# Mutational analysis of an antibody Fv designed against the GlcT PRD domain

The target was the PRD domain of Staphylococcus aureus protein GlcT.

Target sequence: IADDNVLQVIIDSLNFISNTAMNVDSKQLVVSLTDHIIFAYKRLKQNQVISNPFVMETMQLYSDAYHIAKQVIDQLNAALDVHFPEDEIGFIALHIASNTEDLSM

Starting Fv, numbered sequentially along each chain: VH: QVQLVQSGAEVKKPGASVKVSCKASGYFNVYDAINWVRQAPRQGLEWMGMINPLFPLARYAQKFKDRVTMTRDTSTSTVYMELSSLRSEDTAVYYCARSSGGYPPPGFDYWGQGTLVTVSS VL: DIVMTQTPLSLSVTPGQPASISCRSSESLLDSNGYNFLYWYLHKPGQPPQLLIYLASNRFSGVPDRFSGSGSGTDFTLKISRVEAEDVGVYYCMQFKGSTYTFGGGTKVEIK

Structure prediction before any mutation:
Amino acid sequence: IADDNVLQVIIDSLNFISNTAMNVDSKQLVVSLTDHIIFAYKRLKQNQVISNPFVMETMQLYSDAYHIAKQVIDQLNAALDVHFPEDEIGFIALHIASNTEDLSM
Amino acid sequence: QVQLVQSGAEVKKPGASVKVSCKASGYFNVYDAINWVRQAPRQGLEWMGMINPLFPLARYAQKFKDRVTMTRDTSTSTVYMELSSLRSEDTAVYYCARSSGGYPPPGFDYWGQGTLVTVSS
Amino acid sequence: DIVMTQTPLSLSVTPGQPASISCRSSESLLDSNGYNFLYWYLHKPGQPPQLLIYLASNRFSGVPDRFSGSGSGTDFTLKISRVEAEDVGVYYCMQFKGSTYTFGGGTKVEIK
Repeated sequence: IADDNVLQVIIDSLNFISNTAMNVDSKQLVVSLTDHIIFAYKRLKQNQVISNPFVMETMQLYSDAYHIAKQVIDQLNAALDVHFPEDEIGFIALHIASNTEDLSM
Repeated sequence: QVQLVQSGAEVKKPGASVKVSCKASGYFNVYDAINWVRQAPRQGLEWMGMINPLFPLARYAQKFKDRVTMTRDTSTSTVYMELSSLRSEDTAVYYCARSSGGYPPPGFDYWGQGTLVTVSS
Repeated sequence: DIVMTQTPLSLSVTPGQPASISCRSSESLLDSNGYNFLYWYLHKPGQPPQLLIYLASNRFSGVPDRFSGSGSGTDFTLKISRVEAEDVGVYYCMQFKGSTYTFGGGTKVEIK
């Protein structure tokens, strides 16, 4: 389980998403993103790089979610004093898109 | 272990379309791709495009961009490749193959058994 | 698209003798982290292609150690130290540097 500082940063990011994205299902978002942010942080600490072969397609199809994800990554980098790679933006964007009415509608 | 099982052989007339399925068993990560590769008689291997099995994200080779559509059904873990406006040169064995989204990319590690598509008048 | 050129087009090899296949790319396949995005496949008659070598020099799981890959940048080689009857088929190199995949034209290996 992540330490209290990491958990608080995750909570702040979820609140940012809820305040910025329209019609967010907060319960599903909390479950979906909490696990993924923790694993992304673990990957970063272990120098494990992910690669999104569909980066252009992700930005084109989910542009709003991508913008929000970039802001979330900027917040995580600042709060945790790290540098998440750009492919993590796409990963978070897919999770935001999965948990907003933009896709489910 | 990942297994990829494709639909059976098809015979089509020029101008028709064909839709080949590839059912996957096993676990896929968010950035994994199912690739479509074909081989015409006495020709080499030719990549046609790829699709993410979890999200509607696809990329097509330039040669096929106007005639190919790749889709997915997440409830059955199946991806589809549809090739339209068929011509005799589209006669080939069509394979699906998995690539992991990890870095560095490990290539196509699992392949379907192949689907023969014959286009003749 | 990155063009992949294989030589020779075919080889006829006496069992137990070595074989060597060359692959040249139109652009460097070396990325900024030192990986060469070059892959080797064997396509045996009646079977789907199978991965032999990934990232230029790494043998895929279950591949015999008589297969080895080498090279960097634009020039790559697949070597079979002692060709066996089960090695018959067409060998293909493949690249993934330009966000698309392209194959070489293939090299047919036969037993004499």

All structures and outcomes below came from computational prediction, and none was measured.

## Variant 1

Heavy D32M replaced a CDR-H1 aspartate that only grazed target F54. Predicted binding improved over the starting design, and the variant became the current lead. Methionine remained just as marginal, but light Y35 gained a hydrogen bond to the target N47 backbone and contact with target V49, while heavy Y103 left target V49 and S51. The benefit was probably indirect, perhaps from removing a charge beside a hydrophobic surface.

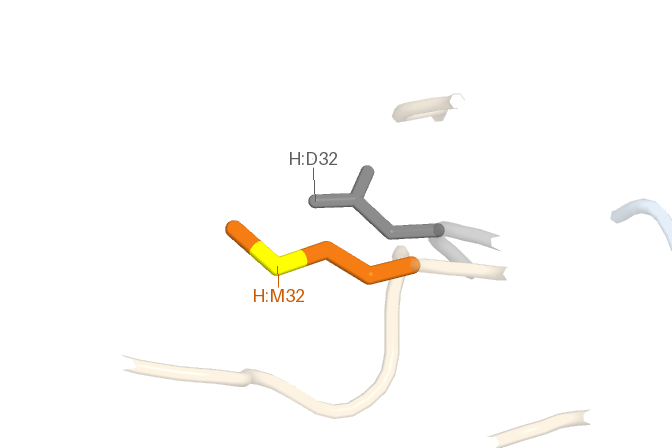
Heavy D32M, with the old side chain gray and the new one orange; target residues, blue in close-ups, are too distant to appear here. These views use one predicted model apiece and draw its polar contacts as dashes; only those that persist from model to model count as bonds in the text.

## Variant 2

Heavy I51Y and P105F placed aromatic rings in CDR-H2, where isoleucine had brushed target F54, and CDR-H3, where proline had rested against target V49 and S51. Modelled binding fell sharply, and both mutations were dropped. No reliable arrangement of the complex emerged, so contacts could not explain the loss.

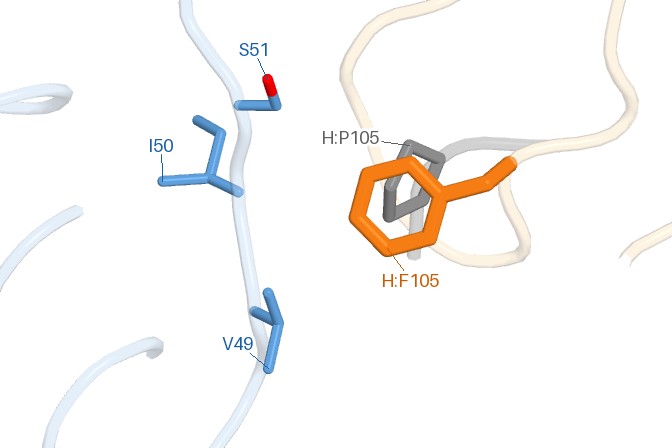
Heavy P105F with target V49, I50 and S51.

## Variant 3

Heavy P105G and P106M removed adjacent CDR-H3 prolines, the first touching target V49 and S51 and the second lacking a consistent partner. The pair appeared to leave predicted affinity far lower, and the current lead stood. The Fv could not be placed with confidence. Proline restricts the backbone, so losing both may have loosened this glycine-rich version of the loop.

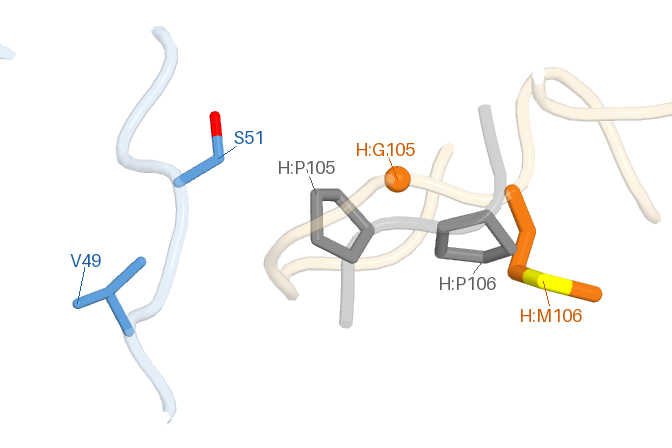
Heavy P105G and P106M with target V49 and S51.

## Variant 4

Heavy G101M and P106M in CDR-H3 were combined with light F37W in CDR-L1. The glycine had skimmed target S51, the proline had no steady contact, and the phenylalanine had touched target V49. Computed binding improved over the current lead, and all three were carried forward.

Heavy M101 formed a backbone-to-backbone hydrogen bond with target S51 and lay against target P53, F54 and F91. Light W37 reached target S51 as well as V49, and heavy Y31 gained a hydrogen bond to target H95, while heavy M106 found no partner. Filling hydrophobic space left empty by glycine plausibly helped, although no mutation was tested alone.

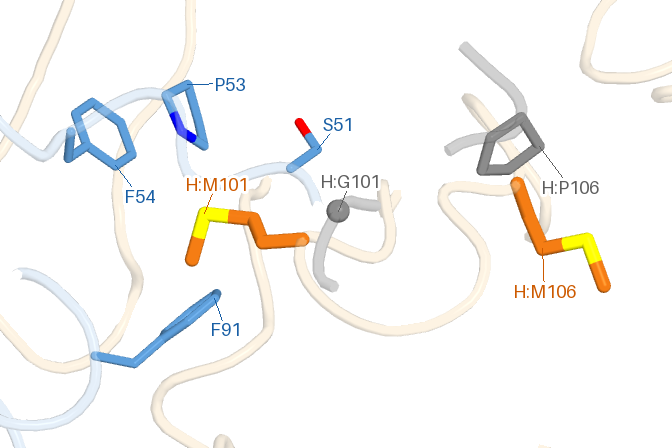
Heavy G101M and P106M with target S51, P53, F54 and F91.

## Variant 5

Heavy G102L changed a CDR-H3 glycine loosely adjoining target V49, I50, S51 and F91, and light S99N changed a CDR-L3 serine without stable contacts. Predicted binding went up, and both were retained. The leucine met target F91 and the asparagine met target P53, although heavy Y103 lost target R43, I50 and a hydrogen bond to target E88. Better burial of the target F91 ring may have outweighed those losses.

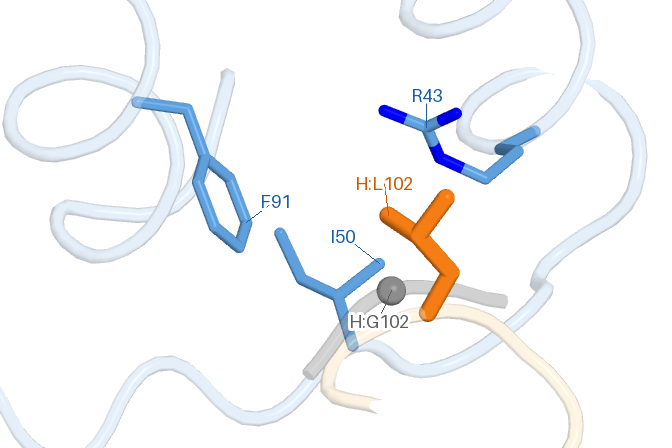
Heavy G102L with target R43, I50 and F91.

## Variant 6

Heavy F28I and V30I in CDR-H1 accompanied heavy N52L in CDR-H2. The phenylalanine had no regular partner, the valine had touched target L94, and the asparagine had touched target F54. Together they appeared to leave expected affinity higher, and all were kept.

Heavy I30 spanned target L94 and H95, heavy L52 stayed against target F54, and heavy I28 remained unengaged. Heavy R59 gained contact with target P53 and F54, while heavy M101 lost its backbone hydrogen bond. Leucine probably suited the target F54 ring better than a polar amide did, but its contribution was not isolated.

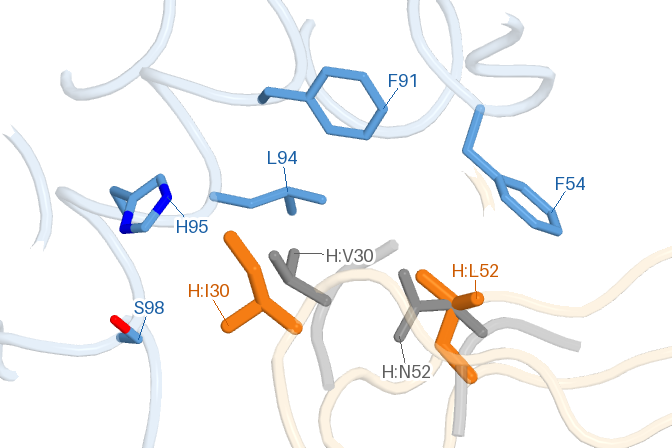
Heavy V30I and N52L with target F54, F91, L94, H95 and S98.

## Variant 7

Light N99S restored serine where asparagine had contacted target P53. Modelled binding held steady, and the current lead kept asparagine. Serine scarcely reached target P53, while heavy M101 recovered its backbone hydrogen bond to target S51. This tolerance suggested that heavy G102L had mattered more in variant 5.

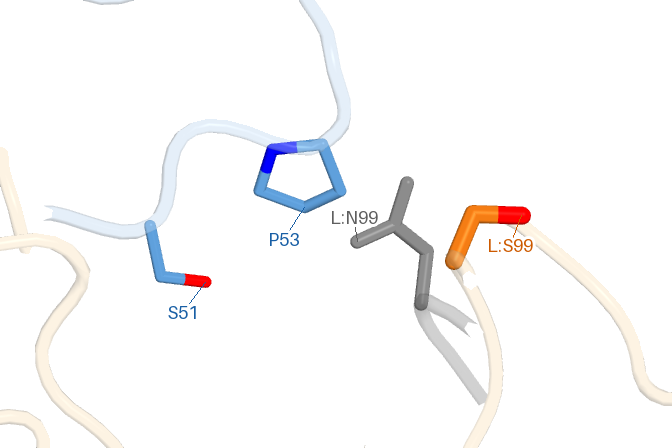
Light N99S with target S51 and P53.

## Variant 8

Heavy Y103I, heavy P105G and light Y35N altered residues surrounding target V49. Both tyrosines had also touched target Q48, and light Y35 had hydrogen-bonded to the target N47 backbone. Predicted binding stayed put, and none was adopted.

Light N35 kept target V49, but heavy I103 only grazed target Q48 and heavy G105 disengaged. Heavy F55 and P56 gained contact with target M105, possibly compensating. The variant lacked both prolines removed in variant 3, so the cost of losing them apparently depended on the surrounding sequence.

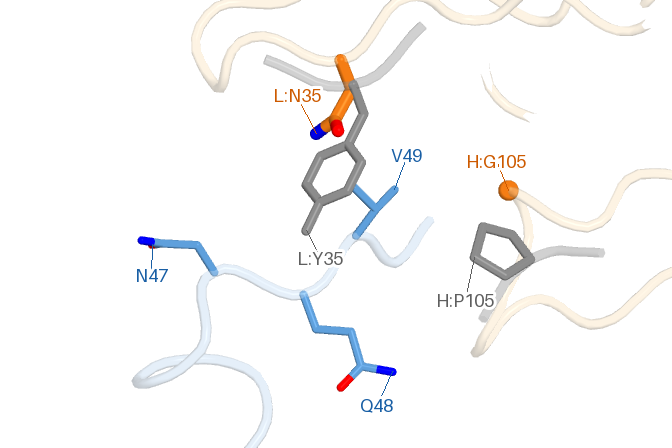
Light Y35N and heavy P105G with target N47, Q48 and V49.

## Variant 9

Heavy M50W and A58K in CDR-H2 were joined by heavy M101S. Heavy M50 had contacted target P53 and F54, heavy A58 had brushed target F54, and heavy M101 had bridged target P53 and F91. The set appeared to leave computed affinity lower and was discarded.

The tryptophan met target F54 and E57, the lysine hardly reached target E57, and the serine touched target F54 and F91. Heavy positions 50, 59 and 101 all stopped packing against target P53. Uncovering that proline was a plausible cause, though not attributable to one mutation.

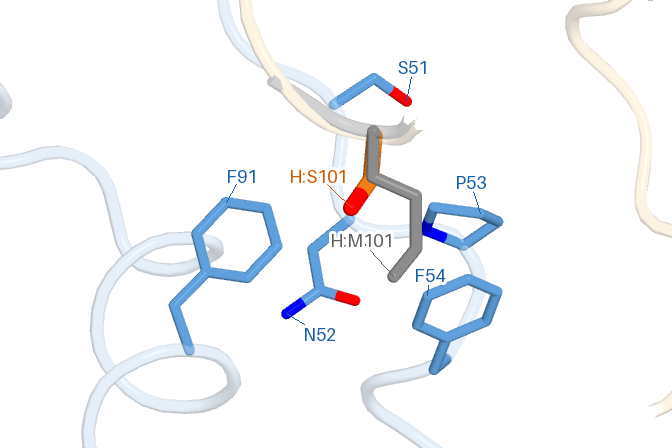
Heavy M101S with target S51, N52, P53, F54 and F91.

## Variant 10

This variant carried heavy F55I, heavy L102M and light F96S. Heavy F55 in CDR-H2 had lain against target Y62, L94 and S98, heavy L102 against target F91, and light F96 in CDR-L3 loosely beside target S51 and P53. Predicted binding deteriorated, so the current lead was unchanged.

The isoleucine kept the same partners, the methionine added target R43, and the serine made no lasting contact. Replacing two aromatic rings with smaller side chains may have reduced the buried surface, but the effects could not be separated.

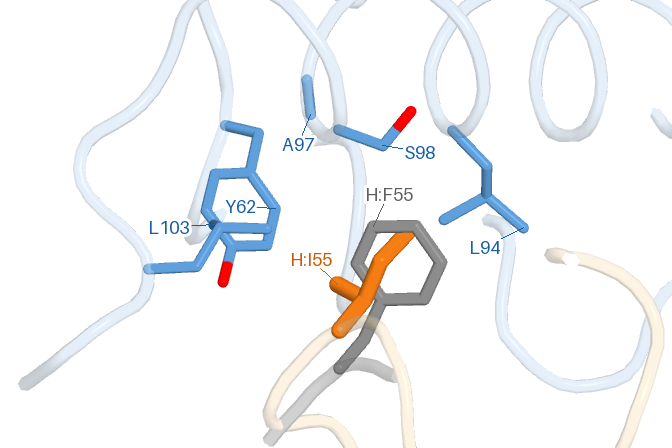
Heavy F55I with target Y62, L94, A97, S98 and L103.

## Variant 11

Light Y35Q replaced the CDR-L1 tyrosine that touched target Q48 and V49 and hydrogen-bonded to the target N47 backbone. Modelled binding did not move, and the mutation was set aside. Glutamine made no steady contact, and several neighbours lost target V49. Light N33 took over the hydrogen bond, which may explain why the tyrosine was dispensable.

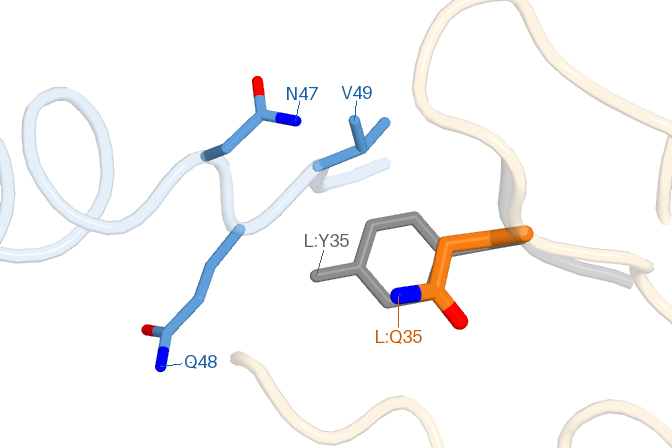
Light Y35Q with target N47, Q48 and V49.

## Variant 12

Heavy P56W and L57I changed a CDR-H2 proline touching target L61 and a leucine touching target F54 and E57. The pair seemed to leave predicted affinity lower and was not kept. Heavy W56 hydrogen-bonded through its backbone to target Y62, heavy I57 added target T58 and Y62, and heavy R72 formed a salt bridge with target D102, while heavy R59 lost target F54. These contacts, mostly gains, did not explain the decline; the proline may have supported the loop's shape.

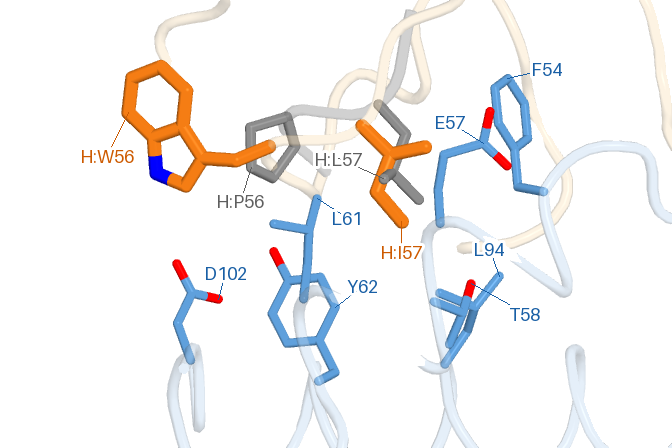
Heavy P56W and L57I with target F54, E57, T58, L61, Y62, L94 and D102.

## Variant 13

Heavy G107A, at a CDR-H3 position without steady contacts, was paired with light Y35N, which removed the tyrosine engaging target N47, Q48 and V49. Computed binding improved over the current lead, and both were carried forward.

The alanine stayed off the target, and the asparagine retained only target V49. Heavy M101, however, regained its backbone hydrogen bond to target S51 and settled against target S51 and N52. Because replacing light Y35 had brought no gain in variants 8 and 11, alanine may have helped by steadying CDR-H3, though it was never tested alone.

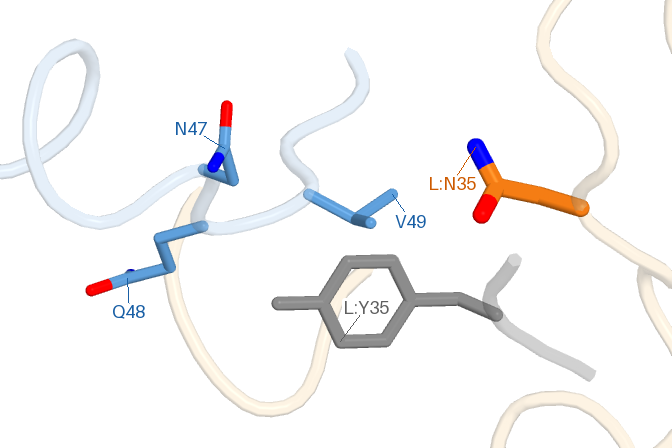
Light Y35N with target N47, Q48 and V49.

## Variant 14

Heavy I30V, heavy M106N and light N35Y changed residues that contacted target H95, P53 and V49, respectively. Predicted binding stayed level, and the current lead was retained. Valine and tyrosine kept those partners, while heavy N106 hydrogen-bonded to target S51, including its backbone. These polar contacts may have offset lost packing around target P53, which heavy M50 also left.

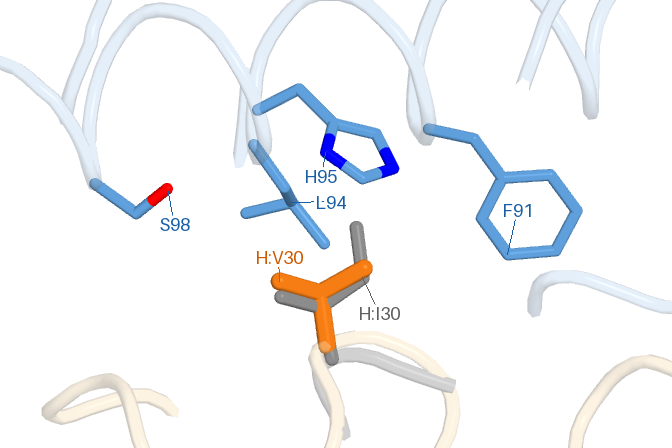
Heavy I30V with target F91, L94, H95 and S98.

## Variant 15

Heavy L102M and P105I were combined with light F96Y. The leucine had touched target R43 and F91, the proline target V49 and I50, and the phenylalanine target P53. Expected affinity appeared to remain where it was, and none was adopted.

Methionine preserved the leucine's contacts and isoleucine added target S51, but tyrosine only skimmed target S51 and P53, and heavy M101 lost its backbone hydrogen bond. Gains and losses among these largely nonpolar side chains probably balanced.

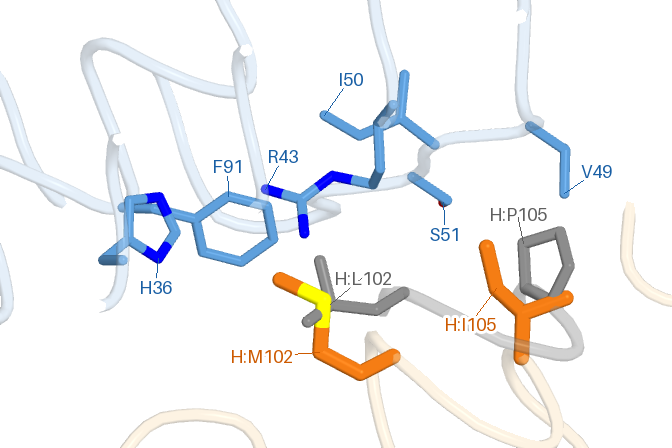
Heavy L102M and P105I with target H36, R43, V49, I50, S51 and F91.

## Variant 16

Heavy L57I alone replaced the leucine beside target F54 and E57. Modelled binding held steady, and the current lead kept leucine. Isoleucine retained both partners and added target L61, while heavy M50 and R59 lost packing against target P53. Either isomer seemed acceptable, pointing to heavy P56W as the likelier liability in variant 12, albeit in an earlier background.

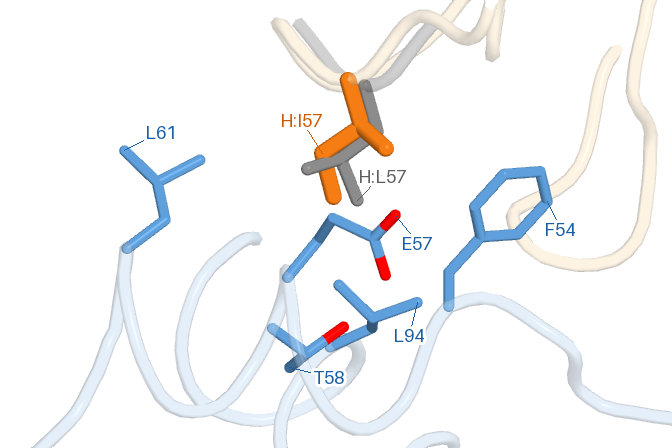
Heavy L57I with target F54, E57, T58, L61 and L94.

## Variant 17

Heavy L57N, heavy L102N and light L55H in CDR-L2 exchanged three leucines for polar residues. Heavy L57 had contacted target F54 and E57, heavy L102 target R43 and F91, and light L55 target V49. Predicted binding dropped steeply, and the variant was rejected.

The Fv shifted on the target, heavy N57 and light H55 lost steady contact, and heavy N102 merely brushed target F91. Polar groups are costly to bury against nonpolar surfaces, which probably contributed, although each mutation's share was unresolved.

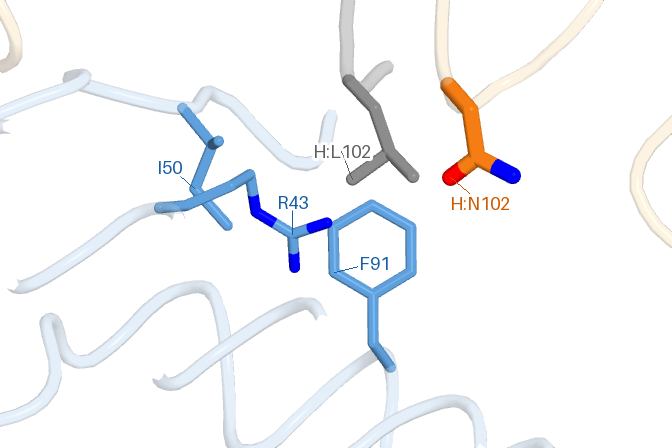
Heavy L102N with target R43, I50 and F91.

## Final design and target preferences

Variant 13 was the best overall, with a confidently modelled interface and far better predicted binding than the start. It carried heavy F28I, V30I, D32M, N52L, G101M, G102L, P106M and G107A, and light Y35N, F37W and S99N.

Final sequence: VH: QVQLVQSGAEVKKPGASVKVSCKASGYINIYMAINWVRQAPRQGLEWMGMILPLFPLARYAQKFKDRVTMTRDTSTSTVYMELSSLRSEDTAVYYCARSSMLYPPMAFDYWGQGTLVTVSS VL: DIVMTQTPLSLSVTPGQPASISCRSSESLLDSNGNNWLYWYLHKPGQPPQLLIYLASNRFSGVPDRFSGSGSGTDFTLKISRVEAEDVGVYYCMQFKGNTYTFGGGTKVEIK

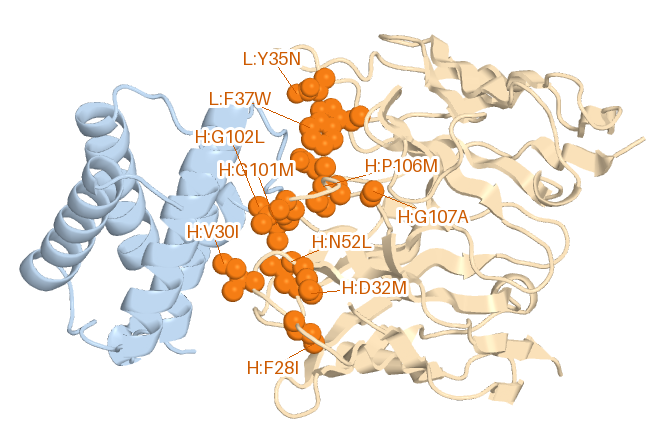
The final complex, with the target pale blue, the binder pale orange and side chains that differ from the start as orange spheres.

The predictions favored hydrophobic coverage of the target loop bearing P53 and F54 and the helix bearing F91 and L94. Heavy M50, L52, L57 and M106 and light F96 surrounded the loop. Heavy M101 bridged loop and helix while hydrogen-bonding to the target S51 backbone, and heavy L102 covered target F91. Heavy F55 lay against target Y62, L94 and S98, and light W37 and L55 covered target V49. Isoleucine was acceptable at heavy 57, as was methionine at heavy 102 in one combination.

The polar anchors, never mutated, were heavy Y31, hydrogen-bonded to target H36 and H95, and heavy R59, which engaged the target P53 backbone and formed a salt bridge with target E57. Light 35 and 99 tolerated substitution.

The predictions disfavored polar replacements for the contacting leucines, smaller residues at heavy 55, heavy 101 and light 96, and bulky aromatics at heavy 50, 51, 56 and 105, although all of that evidence came from combined mutations. Overall, they favored keeping the nonpolar core covered over adding hydrogen bonds at its edge.